The starting design is an 84-residue minibinder of three helices, set against DNA phosphorothioation-associated protein 4 from Bacillales, or possibly one domain of it. All structures here are computed, and the effect of each change is inferred from a model's assessment of the interface, not measured.

Target: MPRRVKRASDTEDIYKQLTEGDYKVFNTMKDVFLLSASIGFKEEKNQSFEKVGGEIPWSVFRGDTDESIINSIAIAETSDMHVLLSDEETIDRKLKICEEYANYGIRVIKQRIIDSPGDPIDNLVSLIMENDTSTGEVKKPSDFLDKLFQ

Starting design: MERRRELRRAQDAQYFPPLFTALERFGIDPDPDKSEEVKEQLREAVREQAEKRGDYDDDDEEEAIGALEDILGALSPFLEALAQ

Structure prediction before any mutation:
């Protein structure tokens, strides 16, 4: 049985709002998931969930780019090269890591895009470009993001 | 259309931290001017990890190298933009 990417049931409406209607800033739910996982990873926060809502077929994830994002989060979390392999157990492990990061990150996106005043696109760009002020002299990948958008 | 292009660039850029961190976990210094040296670093990192685990085979090693090369490929456009 092909693994499917799981989303918490209480976030289904958030995913729909971000891909349809007035708060649309993503074309697909796969893109919402990937950004949500990256935000959780960057903030070093994840959130488990019990009730599964919608699922995203693994087949919609692009093999060279989308899988690389998932693999990179899994490597950063585990430091274990085995997580890069594509057997069923390994895919389940790396997706669970990303699902829990995404479950946190999607709520950050909701707060900044849906629950905040202003244009959704402007708010998303601002969210992505924020620096972590707790690390003011940081030689981290976030410095790269600053250069791209300044 | 310009705003949609700006949004896509922002979304893509958010993926730079995990991609870069993954290479750092293996001690790989991704320099776009030293691609052959970086590829050798990838191979050495995989060999060292495989020896530490003790449960690899040659197919696993090749698959892991391929996945790391894909991560480097995803990261390269951002590194080139920084170098400019």
């Amino acid at each position: 049985m092909p693994r499917r990417v799981k989303r918490a049931s209480d976030t289904e409406d958030i995913y729909k709002q971000l891909t349809e209607g007035d708060y649309k800033v993503f074309n697909t739910m796969k893109d919402v998931f990937l950004l949500s996982a990256s935000i959780g990873f960057k903030e070093e926060k994840n959130q488990s969930f019990e009730k599964v809502g919608g699922e995203i077929p693994w087949s919609v994830f692009r093999g060279d780019t989308d899988e690389s994002i998932i693999n990179s989060i899994a490597i950063a979390e585990t430091s274990d090269m085995h997580v890069l392999l594509s057997d069923e157990e390994t895919i389940d492990r790396k997706l669970k890591i990303c699902e829990e990061y995404a479950n946190y990150g999607i709520r950050v996106i909701k707060q900044r895009i849906i629950d905040s005043p202003g244009d959704p696109i402007d708010n998303l760009v601002s969210l992505i470009m924020e620096n972590d002020t707790s690390t003011g002299e940081v030689k981290k990948p976030s410095d790269f993001l600053d250069k791209l958008f300044q | 259309m310009e705003r949609r292009r700006e949004l896509r660039r922002a979304q893509d850029a958010q993926y730079f931290p995990p991609l870069f961190t993954a290479l750092e976990r293996f001690g790989i210094d991704p320099d776009p001017d030293k691609s052959e040296e970086v590829k050798e670093q990838l191979r050495e990192a995989v060999r060292e990890q495989a020896e530490k685990r003790g449960d690899y085979d040659d197919d696993d090693e090749e698959e892991a190298i391929g996945a790391l090369e894909d991560i480097l490929g995803a990261l390269s456009p951002f590194l080139e933009a920084l170098a400019q």

Helix 1 makes most of the contacts. Its Arg3 pairs with target Asp119 and Asp122, its Tyr15 lies against target Leu34, Leu35, Ser38 and Ile69, and its far end reaches target Ile75. Helices 2 and 3 gather around target Met81, Leu84 and Leu85, and the binder's tail rests on target Phe144. Each mutant is compared with the parent sequence, meaning the best design so far.

Are Arg25 to Glu and Asp60 to His, made together, likely to be harmful to binding?

Prediction: No, likely beneficial. In helix 1, Arg25 lies against target Ile75 and Ala76 and hydrogen bonds to the Ala76 backbone. Glu keeps Ile75 and bonds to target Ser79 instead, whose hydroxyl suits a carboxylate. In helix 3, His60 touches target Leu85 as Asp did, perhaps more comfortably without a full charge. Neither change can be credited alone. Both enter the parent sequence, although binder Arg53 loses its salt bridge to target Asp80.

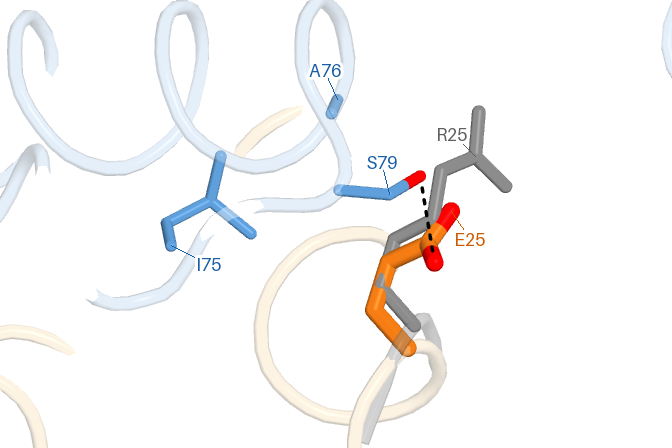
Arg25 to Glu beside target Ile75, Ala76 and Ser79, with the old side chain gray, the new one orange and target residues blue. Each close-up shows one of several predicted models, with close polar atoms joined by dashes; the text counts only contacts that most of the models share.

Can you say whether binder Phe26 to Trp raises predicted binding?

Prediction: It doesn't; it lowers it sharply. This helix 1 Phe sits against target Ile75 and Met81. With Trp, the model cannot place the binder reliably, which suggests that the larger ring does not fit there. Phe stays.

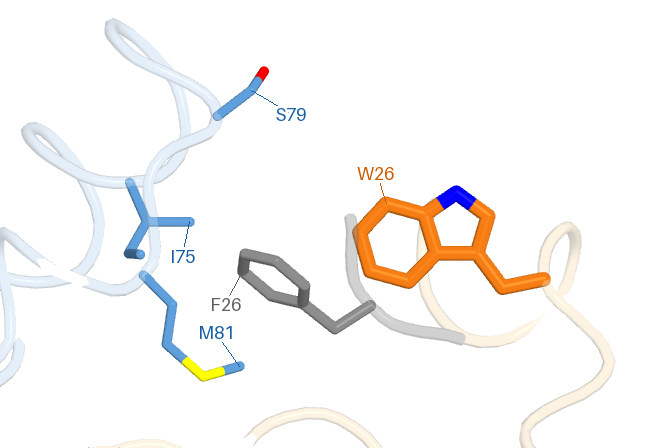
Phe26 to Trp, laid onto the earlier design's pose, with target Ile75, Ser79 and Met81.

Do Leu19 to Gln and Gln49 to Met impair predicted binding?

Prediction: Yes, severely. Leu19 in helix 1 contacts target Ser68, and Gln49 in helix 2 contacts target Met81. The mutant has no dependable binding arrangement and is dropped. A polar amide may be a poor substitute for a packed leucine, but Met49 could also be responsible.

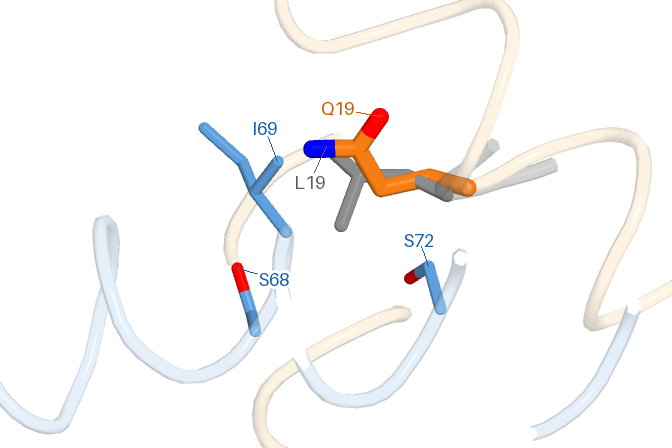
Leu19 to Gln near target Ser68, Ile69 and Ser72.

Consider Ala13 to Gln with Leu68 to Val. Do they raise, lower or preserve predicted binding?

Prediction: They lower it greatly. Ala13 in helix 1 only grazes target Leu145 and Leu148, while Leu68 in helix 3 rests on target Leu84. The mutant's position on the target is uncertain, so Gln crowding the leucines and Val falling short of Leu84 are both just possibilities. Neither change is kept.

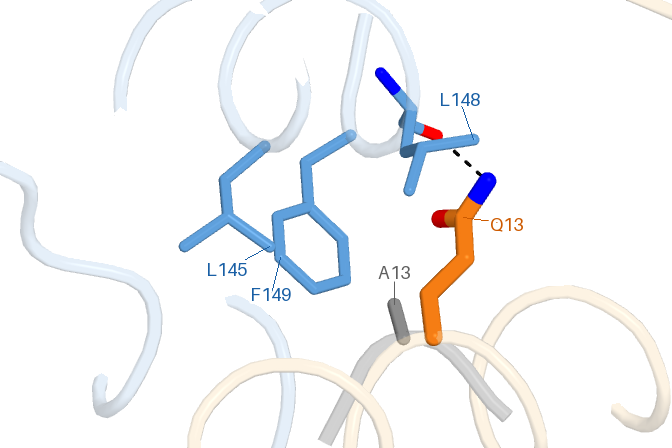
Ala13 to Gln near target Leu145, Leu148 and Phe149.

Is changing both Ala13 and Phe16 to Arg likely to be harmful to binding?

Prediction: Yes, likely harmful. Arg13 reaches target Met129 and forms a salt bridge with Asp132, well beyond alanine's light contact. Further along helix 1, however, Phe16 leaves target Phe144, and Arg finds no stable partner. Losing the aromatic contact may outweigh the new ion pair, though the two effects cannot be separated. The parent sequence stands.

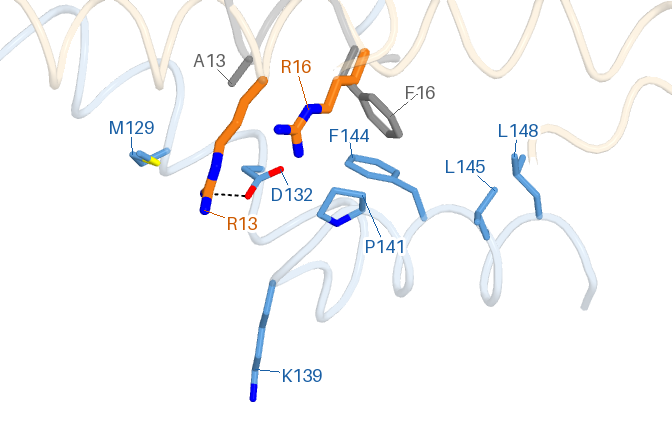
Ala13 to Arg and Phe16 to Arg, with target residues including Met129, Asp132, Phe144 and Leu145.

Would you say that Leu82 to Ile raises predicted binding?

Prediction: It doesn't; it lowers it. Near the end of helix 3, Leu82 touches target Phe144 and Lys147, and its backbone hydrogen bonds to Lys147. Ile retains only Phe144. The two side chains are similarly hydrophobic, so shape may matter here. Leu stays.

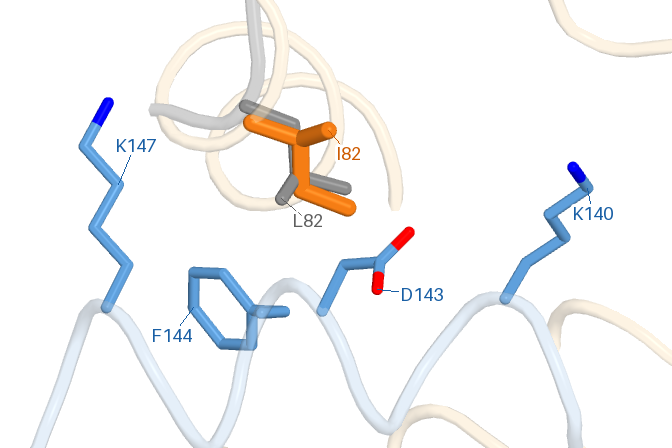
Leu82 to Ile among target Lys140, Asp143, Phe144 and Lys147.

Does Leu82 to Lys impair predicted binding to the target?

Prediction: Yes, binding is impaired. Lys still lies along target Lys147 but gives up Phe144 and the backbone hydrogen bond. A flexible, charged chain is probably a poorer partner for this aromatic ring and neighbouring lysine. It is not adopted.

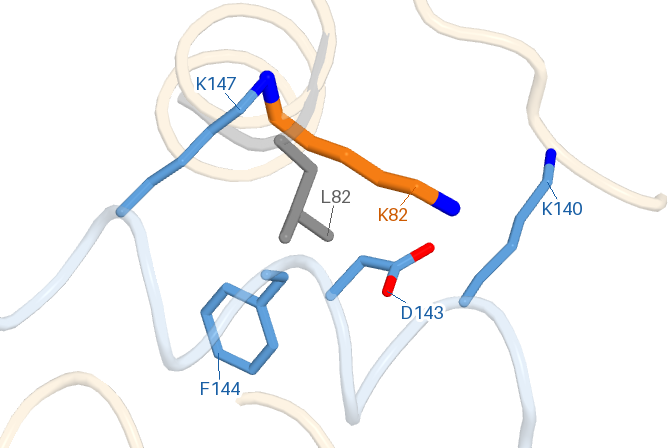
Leu82 to Lys among target Lys140, Asp143, Phe144 and Lys147.

Consider Leu82 to Asp. Does it raise, lower or preserve predicted binding?

Prediction: It lowers it. Asp touches target Phe144, but forms no salt bridge with Lys147 and loses contact with it. Binder Tyr15 also slips off target Leu35 and Ser38. Leu is retained, perhaps favored because none of the three replacements reaches both Phe144 and Lys147.

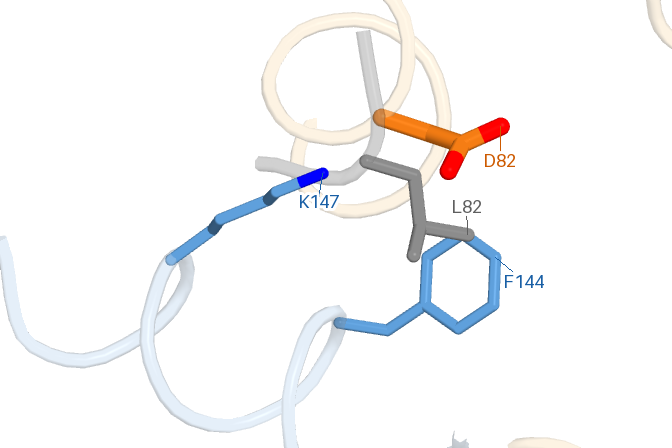
Leu82 to Asp beside target Phe144 and Lys147.

Is Gln14 to Glu likely to be harmful to binding?

Prediction: Yes, likely harmful. In the middle of helix 1, Gln14 lies against target Leu35 and Ile39. Glu keeps both, adds Ser38 and Ile128, and forms a salt bridge with target Lys42. These gains do not explain the decline, but placing a charge among hydrophobic side chains may cost more than the bridge returns. Glu is set aside.

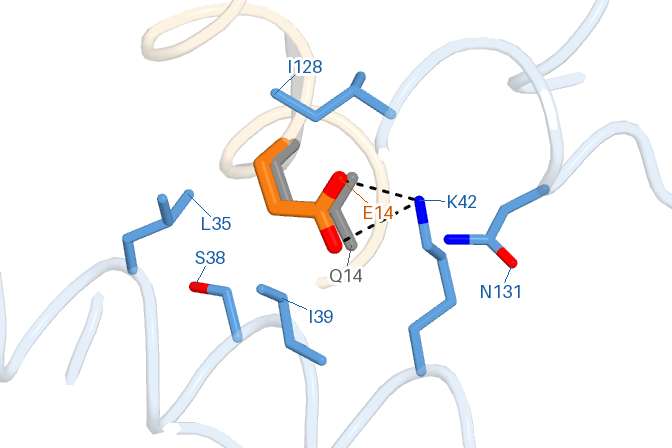
Gln14 to Glu with target Leu35, Ser38, Ile39, Lys42, Ile128 and Asn131.

Can you say whether Ala45 to Glu with Asp70 to Glu raises predicted binding?

Prediction: It doesn't; it lowers it drastically. Ala45 in helix 2 just brushes target Met81, and the backbone of Asp70 in helix 3 hydrogen bonds to target Ser68. The model no longer settles on a trustworthy complex. The light original contacts do not account for so large a fall, and both changes are dropped.

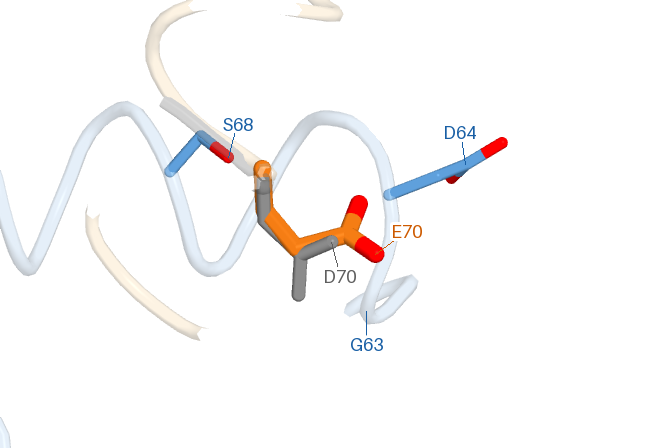
Asp70 to Glu near target Gly63, Asp64 and Ser68.

Do Pro18 to Ile and Ser35 to Arg impair predicted binding?

Prediction: No, they improve it. Pro18 in helix 1 contacts target Phe41, Ser72 and Ile73. Ile keeps the first two and trades Ile73 for Ser38 and Lys42, while binder Gln14 gains hydrogen bonds to target Ser38, Lys42 and Asn131. Ile offers hydrophobic bulk and restores the backbone NH that proline lacks, which may steady the helix. Position 35 in helix 2 has no lasting target contact before or after, but an indirect contribution cannot be excluded. Both changes join the parent sequence.

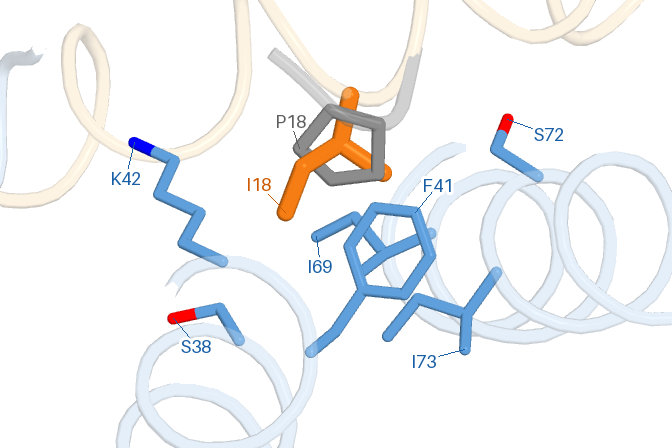
Pro18 to Ile with target Ser38, Phe41, Lys42, Ile69, Ser72 and Ile73.

Consider Asp55 to Pro. Does it raise, lower or preserve predicted binding?

Prediction: It roughly preserves it. Asp55, in the loop between helices 2 and 3, hydrogen bonds to target His82, which Pro scarcely reaches. Binder Arg53 also shifts from His82 toward the backbone of target Ser79. These polar contacts appear replaceable, but with no clear gain, Asp stays.

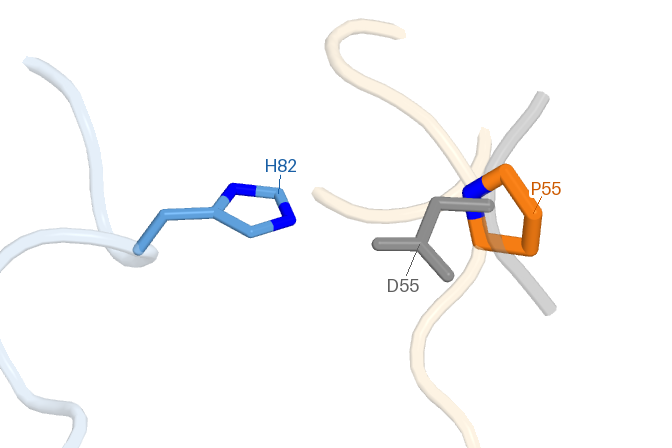
Asp55 to Pro beside target His82.

Are Arg4 to Phe and Phe16 to Leu likely to be harmful to binding?

Prediction: Yes, likely harmful. Early in helix 1, Arg4 has no regular target partner, and Phe only skims target Ile121. Phe16, which in this parent sequence rests on target Pro141, becomes a Leu that hardly reaches it. The lost ring is a plausible cause, as with Arg16, though position 16 never changes alone. Neither change is carried forward.

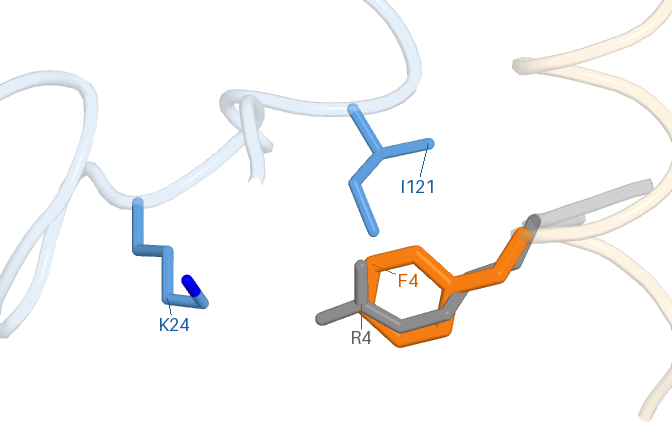
Arg4 to Phe near target Lys24 and Ile121.

Would you say that Leu19 to Val with Ala67 to Glu raises predicted binding?

Prediction: It doesn't; it lowers it steeply. Leu19 here touches target Ser68 and Ile69, and Ala67 in helix 3 sits against target Leu84. No convincing complex emerges. Val may leave a gap, or Glu may push a charge against the leucine, and the mutant cannot tell us which. Both are discarded.

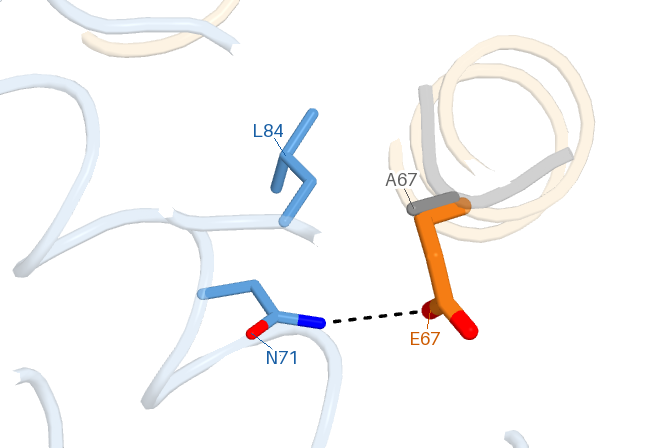
Ala67 to Glu near target Asn71 and Leu84.

Does Val46 to Leu impair predicted binding to the target?

Prediction: Yes, binding is impaired. Both side chains touch target Met81 from helix 2. Elsewhere, binder Ala64 gains target Leu84 and binder Ala13 loses target Leu145. These shifts offer no clear explanation, although extra bulk beside Met81 might nudge the binder. Val stays.

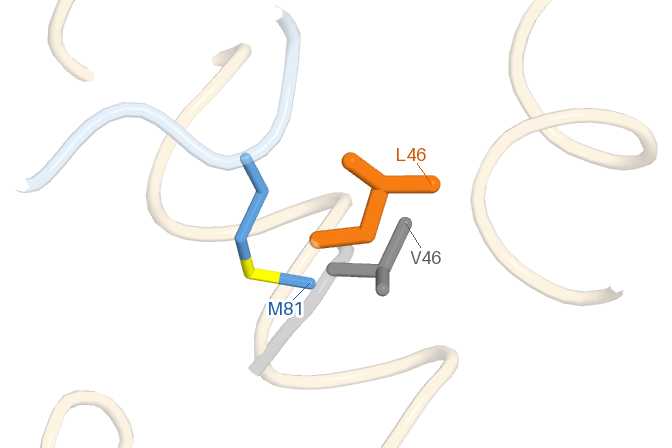
Val46 to Leu beside target Met81.

Consider Gln14 to Leu. Does it raise, lower or preserve predicted binding?

Prediction: It raises it. Leu keeps contact with target Ser38, Lys42 and Ile128, but gives up Leu35 and the hydrogen bonds to Ser38, Lys42 and Asn131. Binder Gln11 and Tyr56 gain contacts with target Phe26 and Leu85, respectively. Together with the earlier Glu result, this suggests a site that values a nonpolar side chain above polar bonds. Leu14 enters the parent sequence.

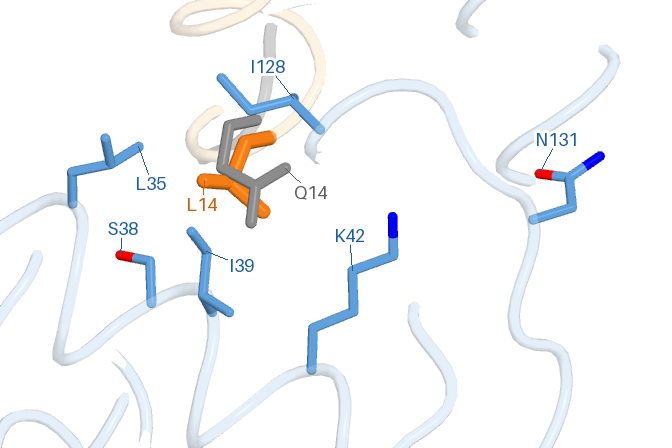
Gln14 to Leu with target Leu35, Ser38, Ile39, Lys42, Ile128 and Asn131.

Are Arg3 to Lys and Ala74 to Tyr likely to be harmful to binding?

Prediction: No, likely neutral. Lys preserves the salt bridges from helix 1 to target Asp119 and Asp122, along with the Ile121 contact. In helix 3, Ala74 only grazes target Asp64, Thr65 and Ser68, whereas Tyr settles against Thr65 and Ile69. Binder Leu19 loses Ile69, so Tyr may simply be taking over an existing contact. The parent sequence is unchanged.

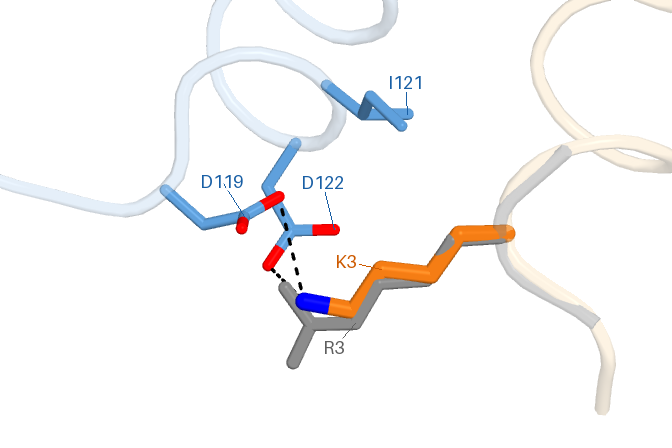
Arg3 to Lys with target Asp119, Ile121 and Asp122.

The best design overall carries Gln14 to Leu, Pro18 to Ile, Arg25 to Glu, Ser35 to Arg and Asp60 to His. Its interface is modelled with confidence, and it is predicted to bind far better than the start.

Final design: MERRRELRRAQDALYFPILFTALEEFGIDPDPDKREEVKEQLREAVREQAEKRGDYDDDHEEEAIGALEDILGALSPFLEALAQ

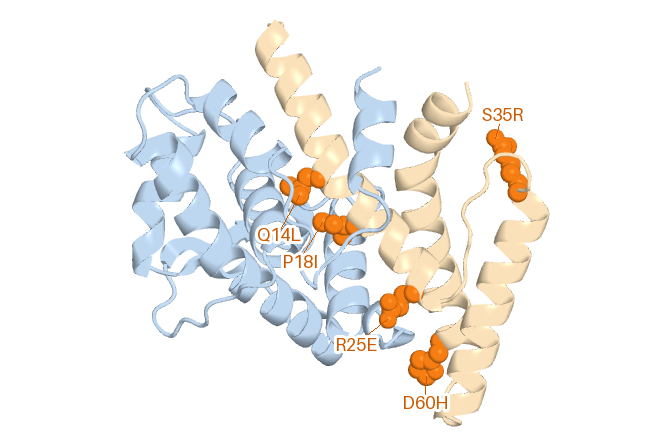
The whole final complex, with the target pale blue, the binder pale orange and side chains that differ from the start as orange spheres.

For this target, the predictions favor a largely nonpolar face on helix 1: Leu14 against target Ser38, Lys42 and Ile128, Tyr15 against Leu34 and Ile69, and Ile18 against Phe41. Of these, only Leu14 is supported by a single change. Phe16 near target Phe144 and Leu19 at target Ser68 and Ile69 seem worth keeping, on the evidence of paired changes.

Around target Ile75, Met81 and Leu84, the model favors hydrophobic side chains of the existing size: binder Phe26 and Val46 and, less certainly, Ala67 and Leu68. Binder position 82 prefers Leu to the alternatives tried, although its final partner is target Leu148.

Polar groups fit toward the edges, with a positive residue at binder position 3 facing target Asp119 and Asp122, Glu25 bonding to target Ser79, and Glu63 to target Ser86. The predictions argue against enlarging Phe26 or Val46, putting charge at positions 14 or 82, and giving up nonpolar packing merely to gain a salt bridge.